# Nanobody mutations against a DUF2187 protein

The target was a DUF2187 domain-containing protein from Bacillales, possibly a single domain of it. Its site was a face of β-strands and neighbouring loops, mixing hydrophobic and charged side chains.

Target sequence: MTEETEKVSKGKKADVGDTISILSGSEKGKKGRVIVVRDNSVIVELGINPKKDEPIKTVISHKRYKVVK

Starting nanobody: QVQLVESGGGSVQAGGSLRLSCAASGSTSNIIAMGWFRQAPGKEREGVAALNVLSGTTYYADSVKGRFTVSLDNAKNTVYLQMNSLKPEDTALYYCAAYVLRRSSRRSLELATYWGQGTQVTVSA

Residues were numbered sequentially along each chain, without an antibody scheme. Structures were modelled, and each gain, loss or retention of binding was assessed by computation rather than experiment. Every variant was made from, and compared with, the template: the best nanobody so far.

## The target's strands and Ile48

Variant 1 combined R107H, L109Y, L111F and T113Y in CDR3 and was predicted to bind far more weakly. No reliable pose emerged. Binder Leu109 had rested on target Val16 and Ile35, and binder Leu111 on Ile48 and Pro55, so aromatic rings may have crowded these surfaces.

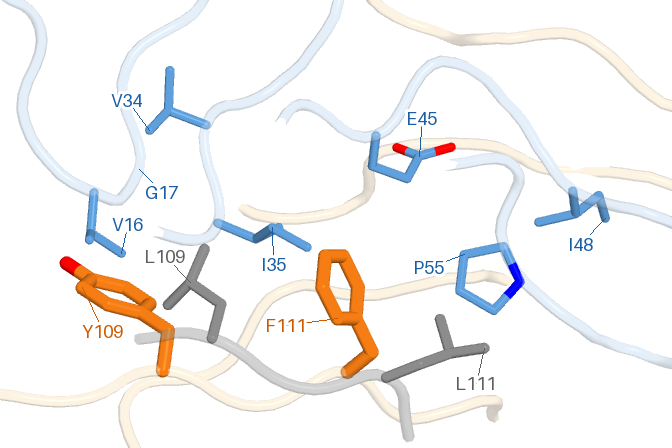
L111F and L109Y near target Val16, Ile35, Ile48 and Pro55, with old side chains gray, new ones orange and target residues blue. Each close-up shows one of several predicted models, with close polar atoms joined by dashes; the text counts only contacts that most of the models share.

With I32L and L111I in variant 2, predicted affinity decreased. Both original side chains had touched target Ile48. The swaps kept hydrophobicity but moved the branch points, and the placement became uncertain, hinting that shape mattered.

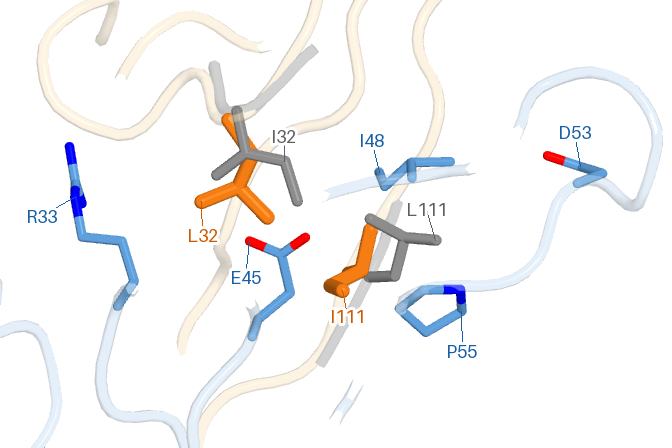
L111I and I32L near target Glu45, Ile48 and Pro55.

Variant 3, N52Y and Y59M in CDR2, was a poorer predicted binder, again without a dependable pose. Binder Asn52 had hydrogen-bonded to the target's Ile48 backbone, where tyrosine may have been too bulky. Methionine removed the ring that lay against target Pro50.

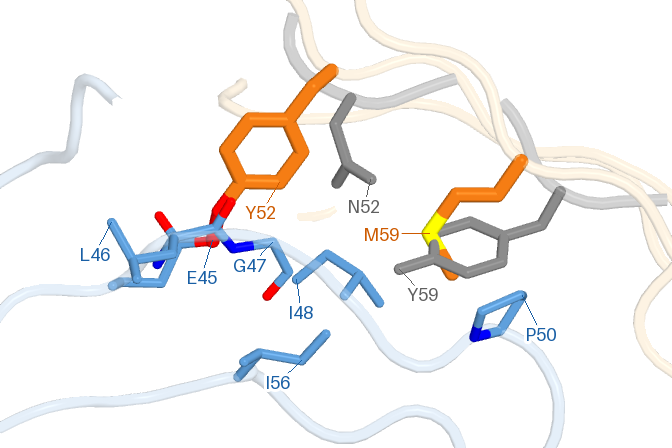
N52Y and Y59M near target Gly47, Ile48 and Pro50.

Variant 4 carried I32Y, N52S, L54D and L109A and was predicted to bind more tightly, becoming the template. Binder Leu54 had lain against target Thr19, Lys31 and Gly32. Asp54 instead hydrogen-bonded to Thr19 and formed a salt bridge with Arg33, a plausible gain despite the like charge of target Glu45 nearby. Binder Tyr32 leaned on Glu45, while Ser52 gave up the bond to Ile48. Binder Ala109 kept its backbone bond to target Ile35, and binder Arg107 gained one to Val37. No single mutation could be credited.

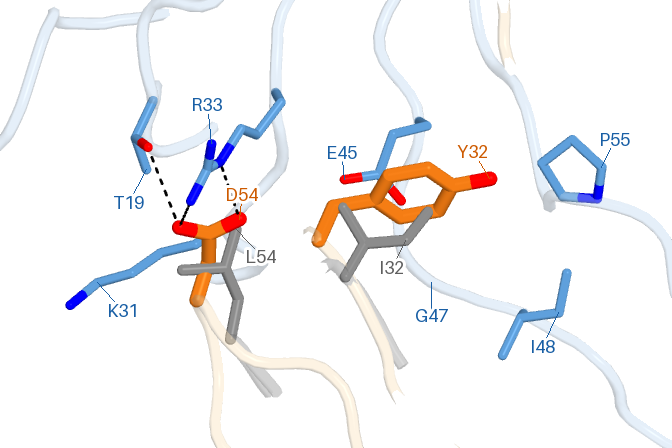
L54D and I32Y near target Thr19, Arg33 and Glu45.

## Target Pro50 and Arg33

For variant 5, I31L and A50S, predicted affinity decreased. Binder Leu31 bonded through its backbone to target Arg33, and Ser50 to the target's Ile48 backbone. However, binder positions 50 and 37 both lost their packing against target Pro50, which may have offset the new bonds.

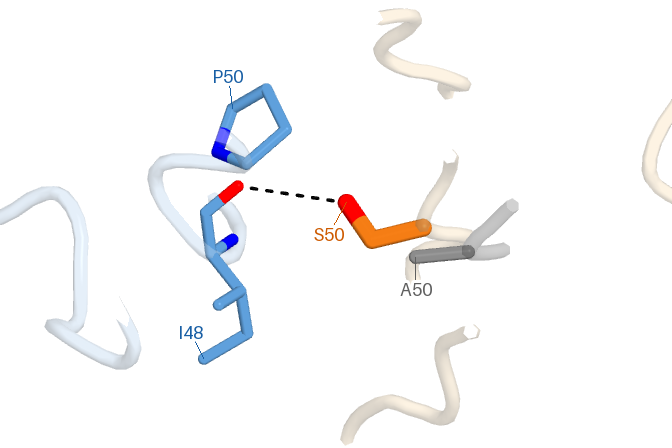
A50S beside target Ile48 and Pro50.

Variant 6 paired A50S with S108D, and predicted affinity was essentially unchanged, so the template stayed. Binder Ser50 again traded target Pro50 for Ile48, while Asp108, like the serine before it, only grazed the target. New CDR2 bonds to target Glu45 and Leu46 may have compensated. A50S was thus tolerable in at least one setting.

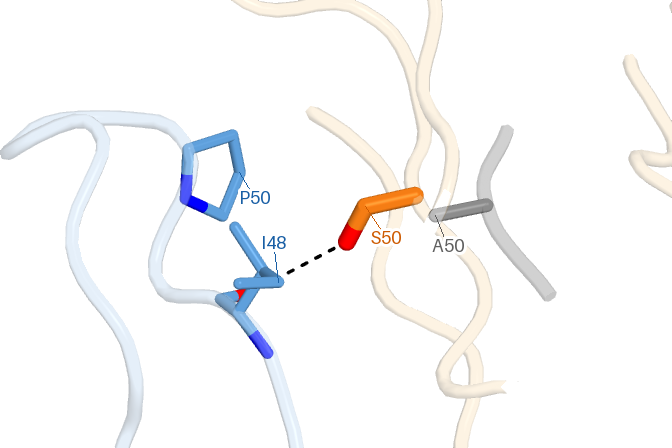
A50S next to target Ile48 and Pro50.

D54Y, R106V, R107Y and A109Y made variant 7 far inferior by the score. Its pose was unresolved. The mutations removed the charges pairing binder Asp54 with target Arg33 and binder Arg107 with Asp39, and put a large ring where the backbone approached target Ile35.

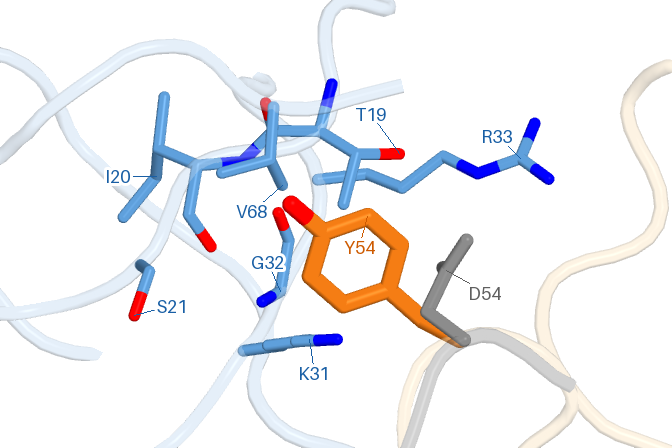
D54Y near target Thr19 and Arg33, with the variant laid onto the template's pose.

Variant 8, with S29Q, S52T, D54Y and S108D, was expected to be a much weaker binder and could not be placed reliably. Since S108D had been tolerated earlier, likelier causes included losing the acid opposite target Arg33 and adding a branch beside target Gly47.

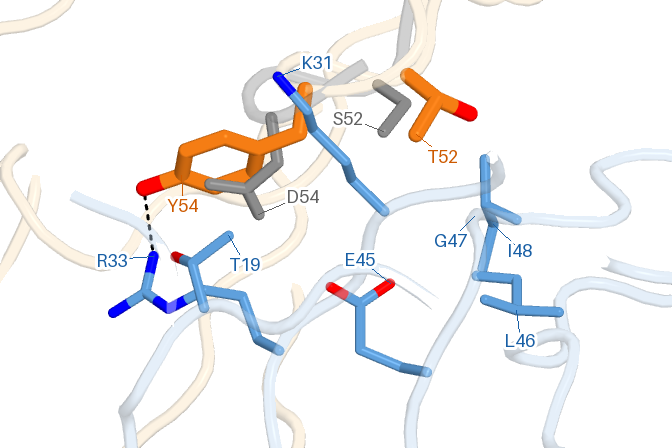
D54Y and S52T near target Thr19, Arg33 and Gly47.

Variant 9 introduced S29R, Y32W, D54L and L101Y, and predicted affinity fell steeply. No trustworthy complex was obtained. Restoring binder Leu54 removed the salt bridge, Arg29 may have brought like charge toward target Arg33, and larger side chains replaced those on target Glu45 and Ile35.

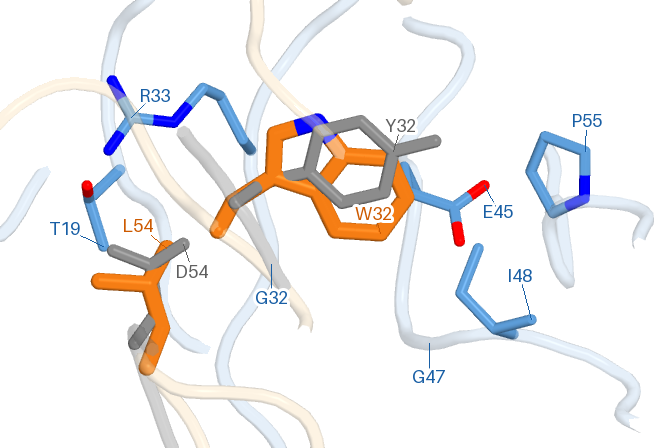
Y32W and D54L near target Thr19, Arg33 and Glu45.

R107L and L111N, in variant 10, gave a far poorer predicted binder with no settled pose. Leucine could not replace binder Arg107's pairing with target Asp39, and polar asparagine probably suited target Ile35 and Pro55 less well than Leu111 had.

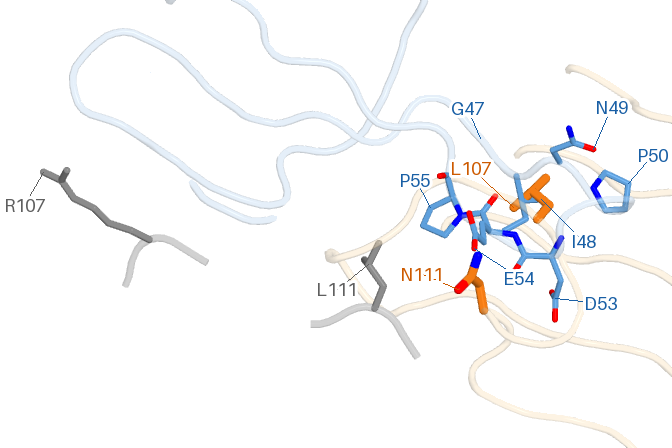
R107L and L111N, with the variant laid onto the template's pose and target Ile48, Pro50 and Pro55 drawn.

## The Asn49–Lys51 loop and Val37 of the target

Variant 11, S29G and Y59D, was predicted to bind more weakly. Binder Gly29 kept the backbone bond to target Arg33. Asp59 still touched target Pro50, but binder Phe37 and Ala50 no longer did, suggesting that a small acid supported this nonpolar cluster poorly.

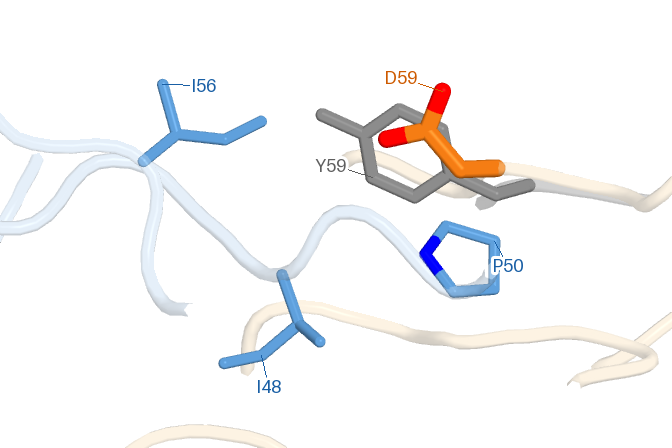
Y59D near target Ile48, Pro50 and Ile56.

Variant 12 combined Y59W and S108A and was expected to be a much stronger binder; it became the template. Where binder Tyr59 had covered only target Pro50, Trp59 spread across Asn49, Pro50 and Lys51 and hydrogen-bonded to Asn49. Indole offers both a broad face and an NH donor. Binder Ala108 remained peripheral, making tryptophan the likelier cause, though it was not tested alone. Binder Ser52 also gained a bond to target Glu45.

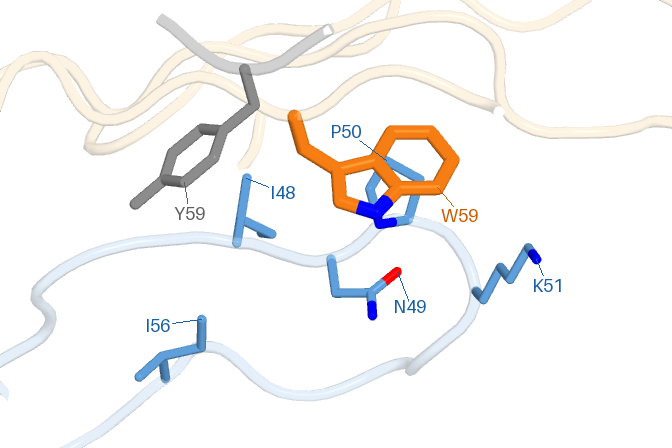
Y59W beside target Asn49, Pro50 and Lys51.

With A33G and R107K in variant 13, predicted affinity increased, and both mutations were carried forward. Binder Gly33 largely relinquished alanine's contact with target Ile48. Lys107 kept the backbone bond to target Val37 but lost the salt bridge to Asp39, which was therefore apparently dispensable. The contacts did not explain the gain.

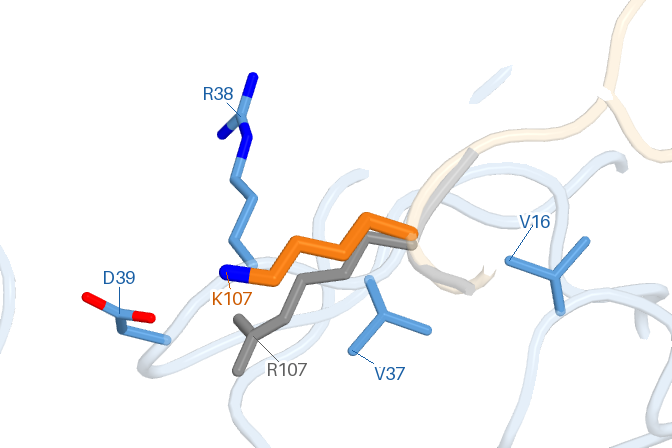
R107K near target Val37 and Asp39.

Variant 14, W59Y and Y99L, was far inferior by the score. Binder Leu99 still met target Ile48, as tyrosine had, whereas Tyr59 retreated to Pro50 alone and lost the Asn49 bond. This reversal supported the case for tryptophan, although Y99L may have contributed.

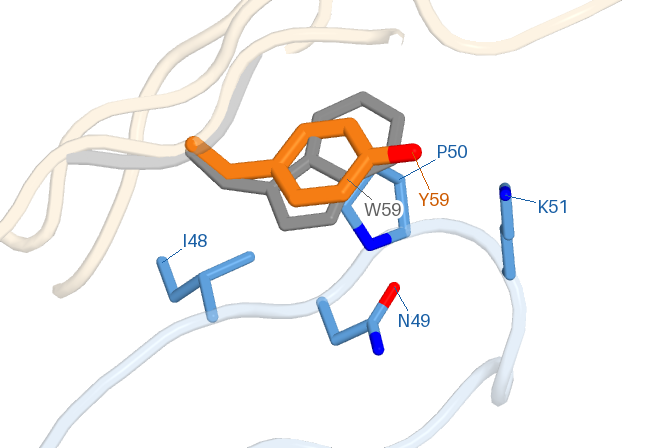
W59Y beside target Asn49, Pro50 and Lys51.

## The surface around target Glu45 and Ile35

Y32K, A50V, Y99I and A108G in variant 15 produced a much poorer predicted binder whose position was uncertain. In this template, binder Tyr32 spanned target Arg33, Glu45, Ile48 and Pro55. Lysine might pair with Glu45 but lacks that flat surface, and the other mutations also reshaped the packing around Ile48.

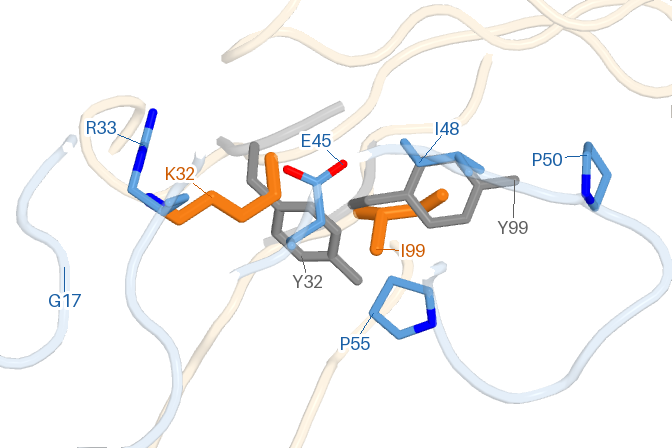
Y32K and Y99I near target Arg33, Glu45 and Ile48, with the variant laid onto the template's pose.

Variant 16, Y99M and R103S, was predicted to bind more weakly. Binder Met99 retained contact with target Ile48, but Ser103 no longer reached Val16 as the long arginine had. Either that loss or the missing ring could have been responsible.

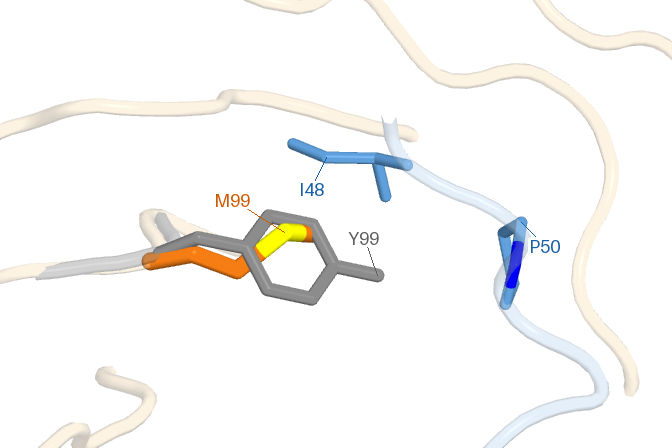
Y99M near target Ile48 and Pro50.

For variant 17, Y32G and T57V, predicted affinity decreased sharply, and no credible pose remained. Glycine removed the binder's broad ring at position 32. Valine resembles Thr57 in shape but lacks a hydroxyl to bond with the target's Leu46 backbone.

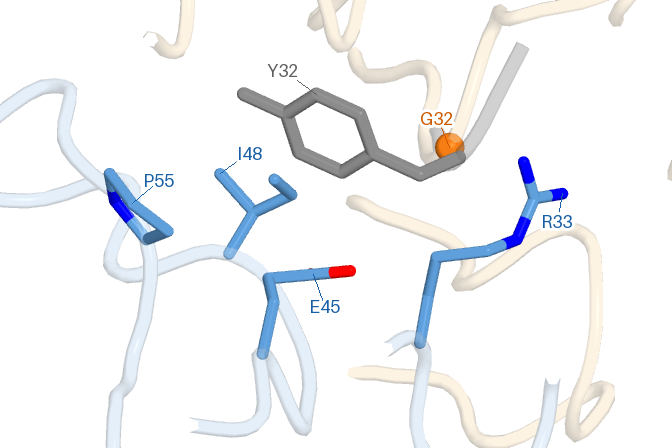
Y32G near target Arg33, Glu45, Ile48 and Pro55.

Variant 18 carried I31T and S52T and was expected to be a far weaker binder. Binder Thr31 preserved the backbone bond to target Arg33. Thr52 pressed against target Gly47 and Ile48 instead of bonding to Glu45, while binder Asp54 lost packing and Ser55 lost its bond to Leu46. The added methyl may have displaced CDR2.

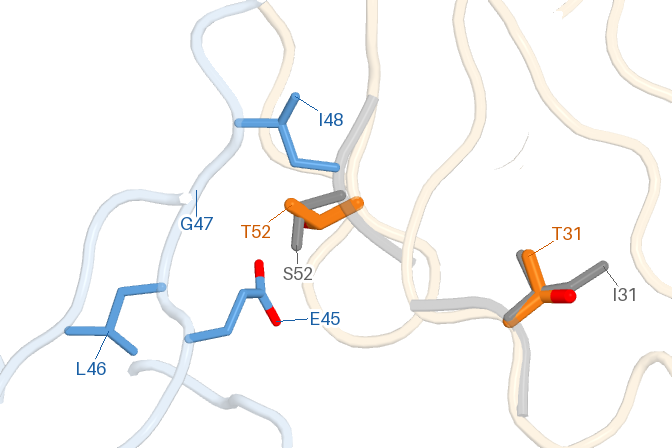
S52T and I31T near target Glu45, Gly47 and Ile48.

Variant 19, with T57R, L101I, A108V and L111K, was predicted to bind far more weakly. Binder Arg57 traded the bond to target Leu46 for a salt bridge with Glu27, close to the like-charged Lys30. Binder Ile101 shifted from Arg33 to Ile35, Val108 stayed marginal, and Lys111 scarcely reached Pro55. CDR3 gained links to target Asp15 and Val16 but lost its backbone bonds to Ile35 and Val37, apparently a poor exchange.

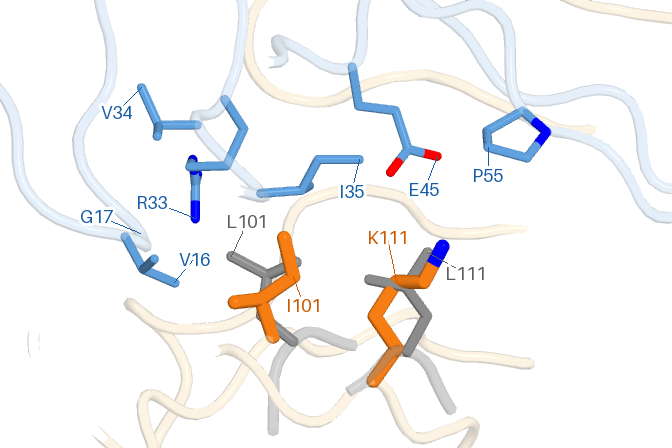
L101I and L111K near target Arg33, Ile35 and Pro55.

## The whole interface

Variant 13 was the best design, with a confidently modelled interface and far higher predicted affinity than the start. It carried I32Y, A33G, N52S, L54D, Y59W, R107K, S108A and L109A.

Final nanobody: QVQLVESGGGSVQAGGSLRLSCAASGSTSNIYGMGWFRQAPGKEREGVAALSVDSGTTWYADSVKGRFTVSLDNAKNTVYLQMNSLKPEDTALYYCAAYVLRRSSRKAAELATYWGQGTQVTVSA

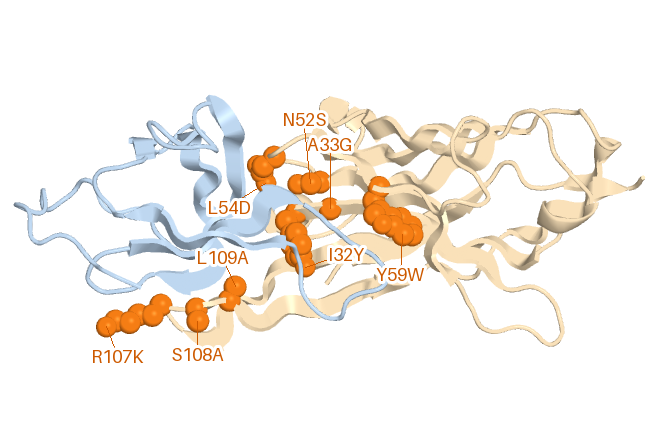
The final complex, with the target pale blue, the binder pale orange and side chains differing from the start as orange spheres.

The predictions favored broad rings on the binder: tryptophan at 59 over the target's Asn49–Lys51 loop, tyrosine at 32 across Arg33, Glu45, Ile48 and Pro55, and tyrosine at 99 on Ile48. In CDR2 they favored small polar side chains, with Asp54 facing target Thr19 and Arg33, Ser52 bonding to Glu45, and Ser55 and Thr57 to the Leu46 backbone. In CDR3 they favored backbone pairing of binder Lys107 and Ala109 with target Val37 and Ile35, and leucine at 111 against Pro55.

Changes to avoid, by the same predictions, were branching or bulk at binder position 52, loss of the acid at 54 or the rings at 32 and 59, tyrosine at 109, and polar residues at 111. Because mutations always came in groups, each of these preferences remained an inference.